A largely helical protein surface poses a chemical problem: a binder must cover its greasy patches while accommodating the polar and charged groups around them. Here the target was a peptidase C58 YopT-type domain-containing protein from Alphaproteobacteria, possibly just one domain of it, and the binder was a 75-residue helical miniprotein.

Target sequence: MPLLDQTAGFSQVNVMKGSANQAATAGACHNFSLEWLAAMYADARPANAAARMRALGKNKGGAAMVTQTVFSNEWSRQSAAAADKGVAAWRGLQFVRDIIPYAAYTEASFLAGLNGTDVAGLIYSFWFTGSVAGAGGGAHTIAFFRKMKTGRGTTGKADNQVFAFDPNFGECLIVEGGLPAWVTDMLSQYGPCNAHWMRGFRTIA

Starting binder: DDDEEIKKLLKVVKKFEDYIKENIKKMSNKELLRMVKEVLHLLQRYFEEDYKDNDNYKRIMKILREMLKKLKKRQ

Computed backbone of the complex, before any changes:
Amino acid sequence: MPLLDQTAGFSQVNVMKGSANQAATAGACHNFSLEWLAAMYADARPANAAARMRALGKNKGGAAMVTQTVFSNEWSRQSAAAADKGVAAWRGLQFVRDIIPYAAYTEASFLAGLNGTDVAGLIYSFWFTGSVAGAGGGAHTIAFFRKMKTGRGTTGKADNQVFAFDPNFGECLIVEGGLPAWVTDMLSQYGPCNAHWMRGFRTIA
Amino acid sequence: DDDEEIKKLLKVVKKFEDYIKENIKKMSNKELLRMVKEVLHLLQRYFEEDYKDNDNYKRIMKILREMLKKLKKRQ
């Protein structure tokens, strides 16, 4: 089943067939999300959603697999934060700050972070106890991209539209008022959410 | 263009080679071998059928195989 407002499909499980190592799978979602985020900074046109998914299924998927191995090693030897920043830098993405520090999940805190962000590129990790997708409790990482207005037009606020990417489902384009329904639908694929963590990344242009 | 994208992947593989070299003294040889084998396996399964004759793919595979050979000799 596609997610609400999905514009193009993608499945990291299908791309990684023949190598279903659980540790590799856990790191893969993080690195596919970073590849997508870098692509969004390069060209966020909605019409290119299918092309972005095709690239993730080919050469950009290869880069995600390489950095997944590095990410897993850095996590075990140092920390999740160090691993996150390190592999993002391989793609020219610079950590800015936590938008939502690691904490217990509430929908209110998710919405406050995403709606209040002043950083366009966001990596979002969450921890859950059950999975409709066929795994027990776990962790998963997805990304958001929210165009920031440059001071033209009527306001300096972020764009009303939010791009989202879940490596298990694909890319979505969500109107701002649709975020509560969207996050409810997305989390329903994984089960009760315990904790979450949202980090902002900017391109090193 | 597929060739340009494989060229970009070659750059990532060269960064991976540097990463392994930087960790020669910090990690066991067994762990380094496991990482290189994993990357080689994943990229081969992912790209071999479509890109076996691509020069940049051949360079990628050569780099990874040479890394394995060097690490096996260090035992």

The target offered a nonpolar stretch of Gly62, Ala63, Met65, Val66, Val70 and Trp90, bordered by Lys58, Asn59, Asn73, Glu74 and Arg77. All structures and outcomes came from computer prediction, and none was measured. Each mutant was built on the running best and compared with it. Headings and swaps name binder residues, while the residues they touched belong to the target unless stated otherwise.

## Leu9

The first mutant changed leucine 9 to lysine in helix 1, where the leucine lay against Gly62 and Ala63. The modelled interaction got much weaker. Lys9 found no stable partner and the binder shifted, probably because these small nonpolar residues offered nothing to compensate a charge.

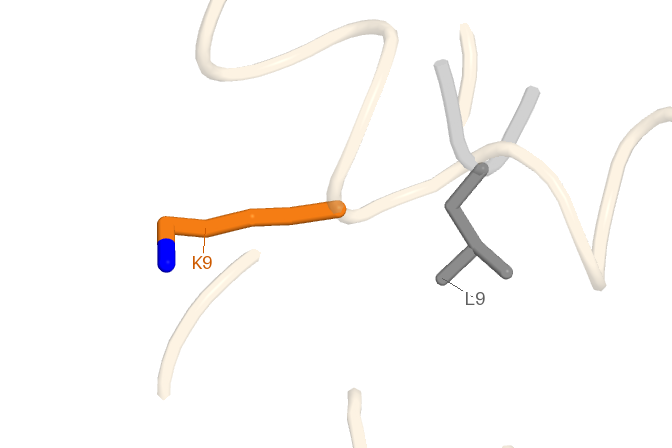
Leucine 9 to lysine, with the old binder overlaid on the new pose and the old side chain gray, the new one orange and target residues blue, though none is near enough to appear here. Dashes in these pictures mark polar contacts in a single prediction; the text counts only contacts that most of the models share.

## Glu5

Next came glutamate 5 to alanine, at a helix 1 position touching Asn59. The mutant scored level with the starting design and was not kept. Alanine still reached Asn59, suggesting that the carboxylate added little.

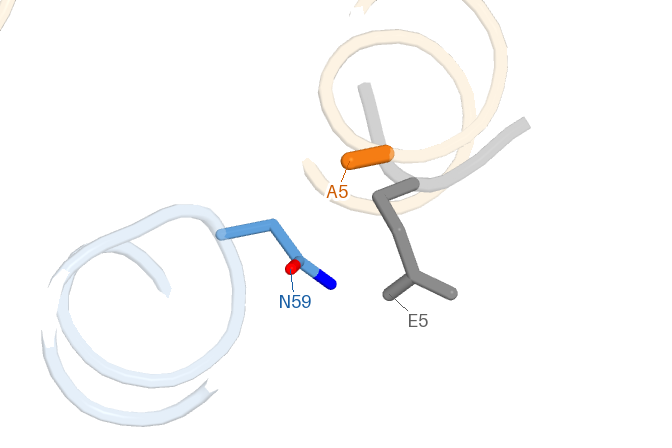
Glutamate 5 to alanine, beside target Asn59.

## Glu5 and Met27

Glutamate 5 to isoleucine was paired with methionine 27 to leucine. Glu5 touched Asn59, while Met27, in the loop after helix 1, rested on Asn73 and Arg77. The modelled interface deteriorated. Ile5 added Lys60 and Ala63, but Leu27 only grazed Asn73 and the binder moved. Either new bulk at position 5 or lost reach at 27 could have been responsible.

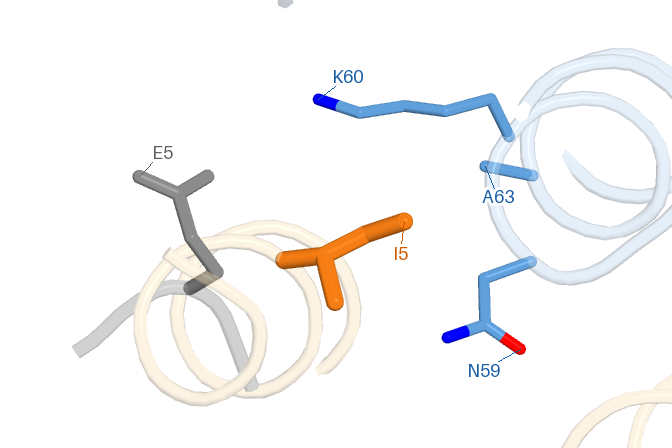
Glutamate 5 to isoleucine near target Asn59, Lys60 and Ala63, with the old binder overlaid on the new pose.

## Leu42

In helix 2, a swap of leucine 42 to alanine shortened a side chain that met Met65. This mutant was predicted to bind more tightly and became the running best. Ala42 retained the same partner, so the contacts did not explain the gain, though a smaller residue may have let the helix settle more comfortably.

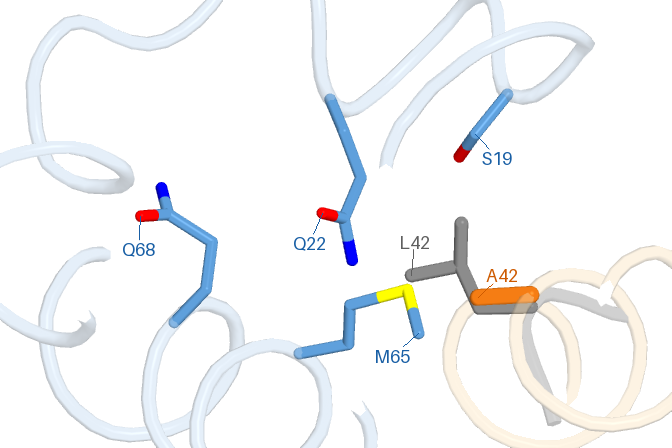
Leucine 42 to alanine, with target Ser19, Gln22, Met65 and Gln68.

## Leu9 and Phe16

This mutant combined leucine 9 to tyrosine with phenylalanine 16 to alanine, both in helix 1. Leu9 covered Gly62 and Ala63, and Phe16 covered Val66, Val70 and Trp90. It scored far below the running best, and no reliable binding arrangement emerged. Tyrosine may have crowded one spot, or alanine may have left a hollow at the other.

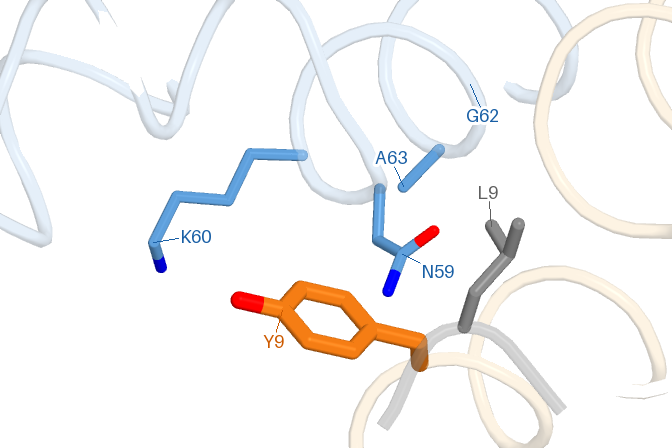
Leucine 9 to tyrosine, with target Asn59, Lys60, Gly62 and Ala63.

## Glu5 and Phe47

The swaps were glutamate 5 to leucine and, in helix 2, phenylalanine 47 to glutamine. Glu5 now hydrogen-bonded to Asn59, and Phe47 lay across Lys58, Asn59 and Gly62. The modelled interface deteriorated sharply. Leu5 still touched Asn59, while Gln47 traded the ring's packing for a hydrogen bond to the Lys58 backbone. That was plausibly a poor exchange, although the leucine may have shared the blame.

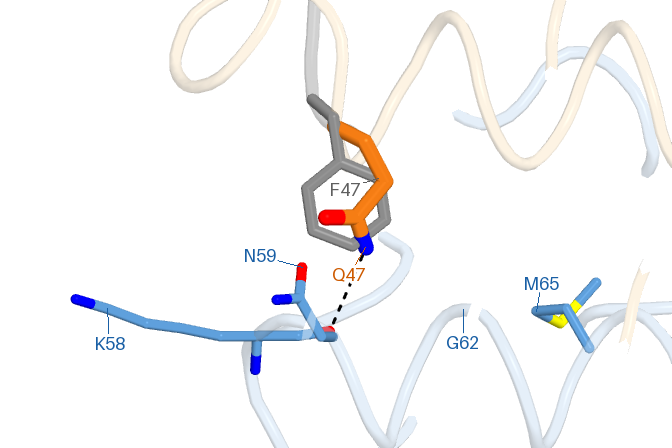
Phenylalanine 47 to glutamine, with target Lys58, Asn59, Gly62 and Met65.

## Phe16 and Tyr51

Phenylalanine 16 to lysine altered the residue over Val66, Val70 and Trp90, and tyrosine 51 to arginine altered a helix 2 residue that only brushed Lys58. The pair was predicted to bind far more weakly, with no dependable placement on the target. A charge on the greasy patch was the likelier cause, but arginine near Lys58 could also have hurt.

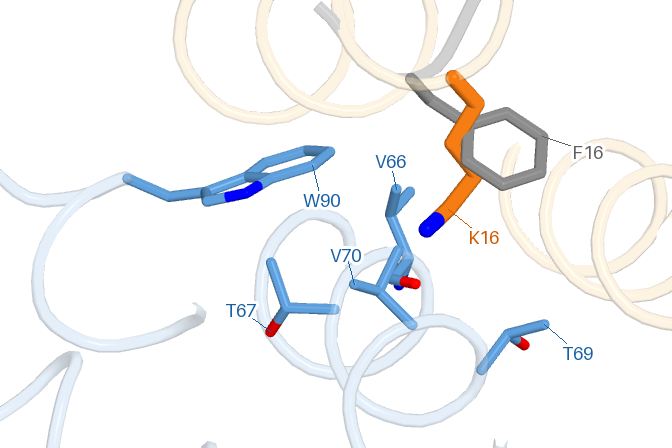
Phenylalanine 16 to lysine, overlaid on the earlier pose with target Val66, Thr67, Thr69, Val70 and Trp90.

## Glu5 and Glu38

Two acids were replaced: glutamate 5 to methionine and glutamate 38 to lysine. The first hydrogen-bonded to Asn59, and the second, in helix 2, touched Asn21. The modelled interaction became much weaker. Met5 met Lys58 and Asn59, while Lys38 left Asn21 and hardly reached Thr69. Making the binder more positive may have been unfavorable near the target's lysines, but the contacts gave no clear explanation.

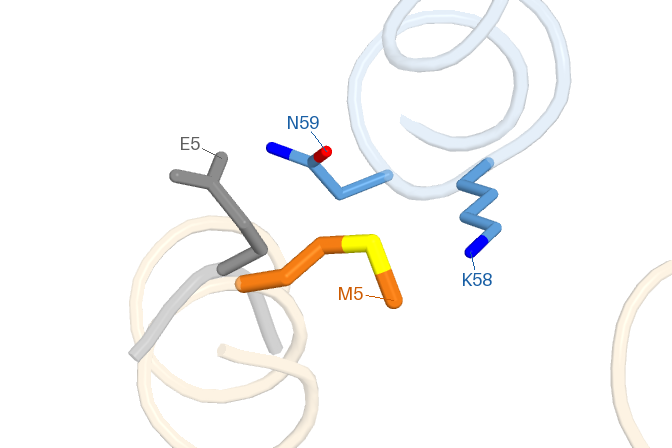
Glutamate 5 to methionine, beside target Lys58 and Asn59.

## Glu38 and Tyr46

Glutamate 38 to aspartate came with tyrosine 46 to leucine, both in helix 2. Glu38 touched Asn21, while Tyr46 contacted Val15, Gly57, Lys58 and Met65 and hydrogen-bonded to the Gly57 backbone. The modelled interface improved, and both swaps were carried forward.

Asp38 had no lasting contact. Leu46 kept Val15 and hydrogen-bonded through its own backbone to Lys58, which also gained a salt bridge from binder Asp50. Binder Ile6 now touched Asn59, though Glu5 lost its hydrogen bond there. Removing the ring may have allowed a better fit, but neither swap was tested alone.

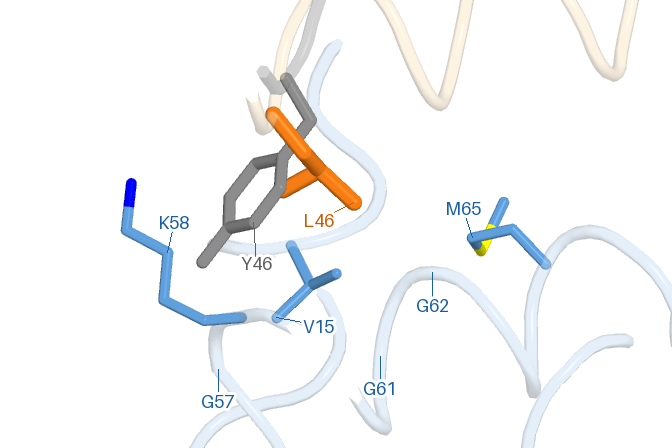
Tyrosine 46 to leucine, with target Val15, Gly57, Lys58, Gly61, Gly62 and Met65.

## Val12 and Lys15

Helix 1 received valine 12 to isoleucine and lysine 15 to leucine. Val12 nestled among Ala63, Val66 and Trp90, and Lys15 leaned on Trp90. The mutant scored below the running best. Both new residues still touched Trp90, but Ile12 lost Ala63. Perhaps the space suited valine better, or the lysine suited this edge of the interface.

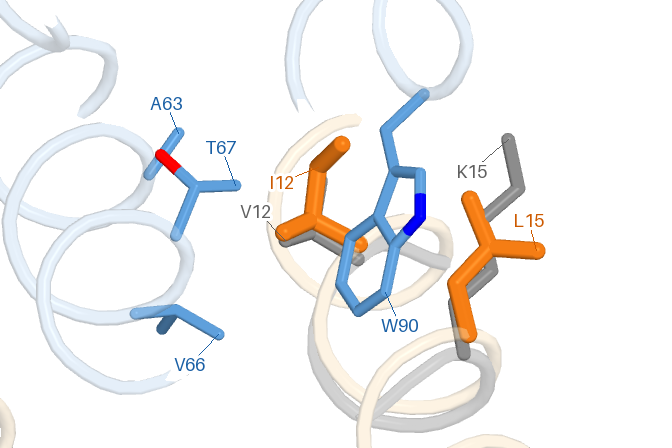
Valine 12 to isoleucine and lysine 15 to leucine, with target Ala63, Val66, Thr67 and Trp90.

## Glu5 and Arg59

Glutamate 5 to asparagine, beside target Asn59, accompanied arginine 59 to glutamate, at a helix 3 position with no regular target contact. The modelled interaction was essentially unchanged, and the running best stood. Asn5 maintained its contact and binder Glu59 made none, suggesting that neither original charge mattered much.

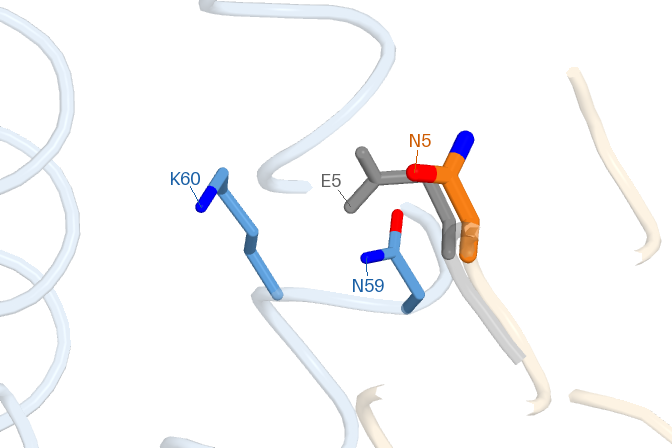
Glutamate 5 to asparagine, beside target Asn59 and Lys60.

## Phe16 and Ala42

Phenylalanine 16 to tryptophan enlarged the ring then touching Val66 and Val70, and alanine 42 to leucine restored the original residue against Met65. Predicted binding was far weaker. Trp16 touched Val66 and Trp90 and hydrogen-bonded to Thr69, but lost Val70. Leu42 still met Met65, while binder Met35 and Val39 lost Asn73 and Thr69, respectively. The added bulk may have displaced helix 2, and since leucine had already fared worse than alanine at 42, tryptophan could not be blamed alone.

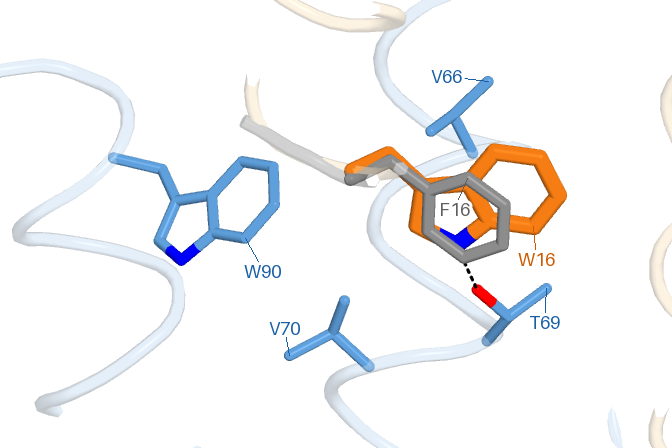
Phenylalanine 16 to tryptophan, with target Val66, Thr69, Val70 and Trp90.

## Val12 and Phe16

Valine 12 to histidine and phenylalanine 16 to asparagine changed neighbors that together covered Ala63, Val66, Val70 and Trp90. The modelled interface deteriorated severely, leaving the binder's position uncertain. Polar groups probably gave up their water here without finding replacement partners.

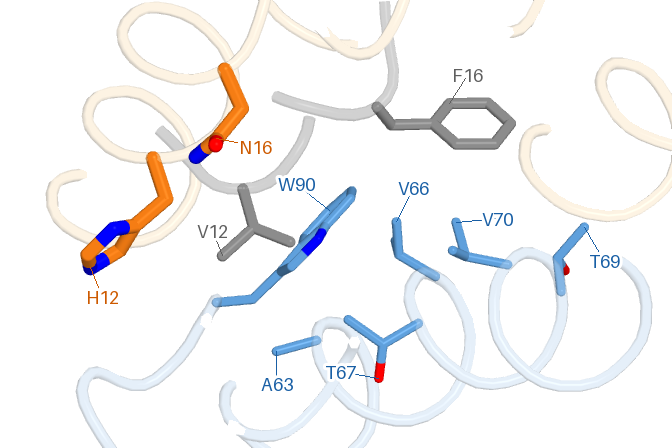
Valine 12 to histidine and phenylalanine 16 to asparagine, overlaid on the earlier pose with target Ala63, Val66, Thr67, Thr69, Val70 and Trp90.

## Ile6 and Leu9

Isoleucine 6 to serine was combined with leucine 9 to isoleucine. In helix 1, Ile6 touched Asn59, and Leu9 sat on Gly62 and Ala63. The modelled interaction got weaker. Ser6 lost its hold, although Ile9 kept both partners and added Asn59. The cost may have come from the smaller serine or from isoleucine's different branching.

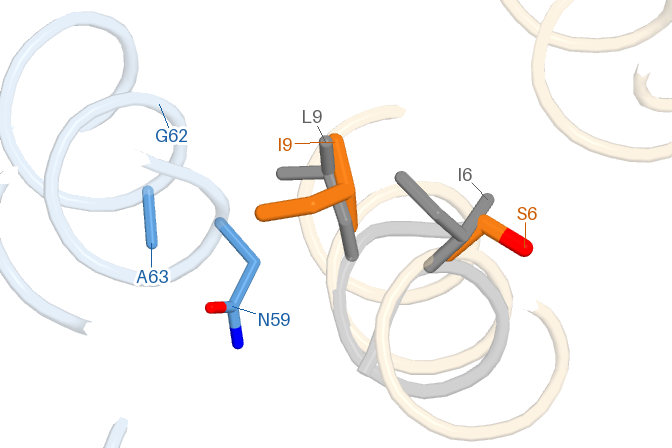
Leucine 9 to isoleucine and isoleucine 6 to serine, with target Asn59, Gly62 and Ala63.

## Lys8 and Asn23

Lysine 8 to tyrosine and asparagine 23 to methionine changed opposite ends of helix 1. Lys8 had no consistent partner, and Asn23 only skimmed Asn73 and Arg77. The mutant scored above the running best and replaced it.

Tyr8 hydrogen-bonded to Glu35 and lay against Glu35, Lys60 and Ala63, while Met23 rested on Arg77. Binder Glu5 gained a backbone hydrogen bond to Asn59, but the Ile6 contact and Asp50 salt bridge disappeared. Either swap or both may have helped by widening the interface, since even charged target residues have carbon stems to pack against.

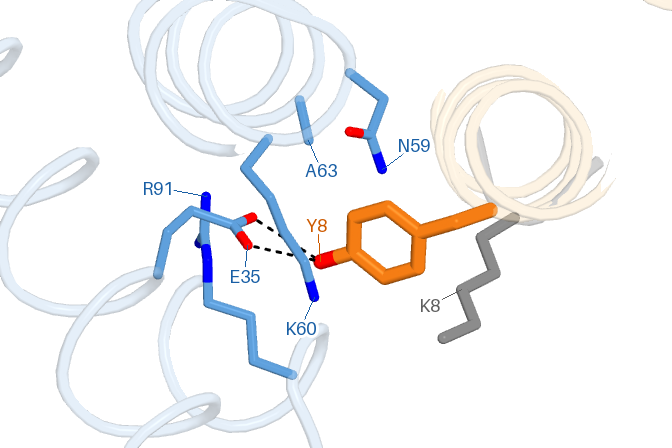
Lysine 8 to tyrosine, with target Glu35, Asn59, Lys60, Ala63 and Arg91.

## Lys26 and Leu46

Lysine 26 to glutamine removed a positive charge near Arg77 at the end of helix 1, while leucine 46 to threonine changed the residue touching Val15. The mutant scored about even with the running best and was set aside. Gln26 hydrogen-bonded to Arg77, and Thr46 met Met65 instead of Val15. The effects may have been small or may have cancelled.

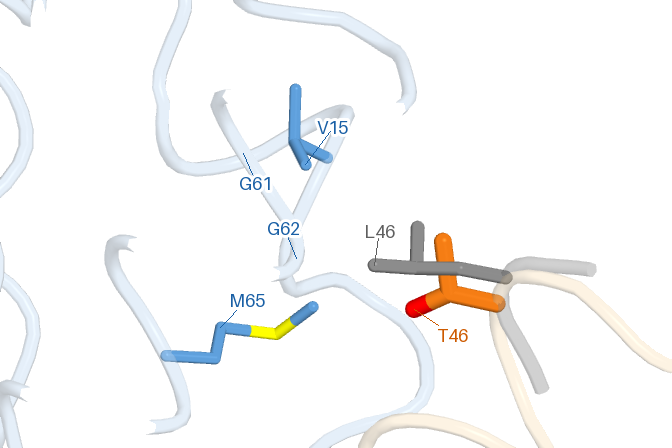
Leucine 46 to threonine, with target Val15, Gly61, Gly62 and Met65.

## What the target asked of a binder

The best design overall carried Tyr8, Met23, Asp38, Ala42 and Leu46. It was predicted to bind far more tightly than the start, through a confidently modelled interface.

Final binder: DDDEEIKYLLKVVKKFEDYIKEMIKKMSNKELLRMVKDVLHALQRLFEEDYKDNDNYKRIMKILREMLKKLKKRQ

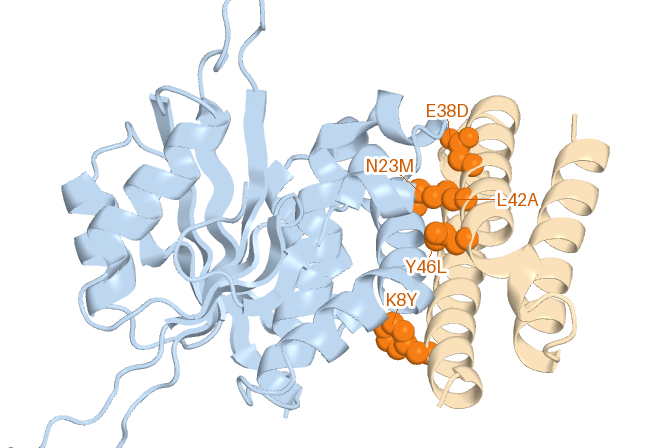
The final complex, with the target pale blue, the binder pale orange and side chains that differ from the start as orange spheres.

The predictions favored a closely fitted nonpolar core, with binder Leu9, Val12 and Phe16 over target Gly62, Ala63, Val66, Val70 and Trp90, and binder Phe47 against target Lys58, Asn59 and Gly62. Every mutant that altered these positions lost ground, although only Lys9 was tested alone. Binder Tyr19, Met35, Val39 and Leu43 also lined the interface but were never varied.

Along helix 2, the predictions preferred small alanine at 42, facing target Met65, and leucine at 46 together with aspartate at 38. At the rim they favored the pairing of Tyr8 and Met23, reaching target Glu35 and Arg77. Position 5 tolerated alanine or asparagine, whereas larger greasy residues there appeared only in poorer double mutants. The changes to avoid, on this computed evidence, were charged or polar groups in the core, extra bulk where the fit was already close, and broad packing given up for a lone hydrogen bond.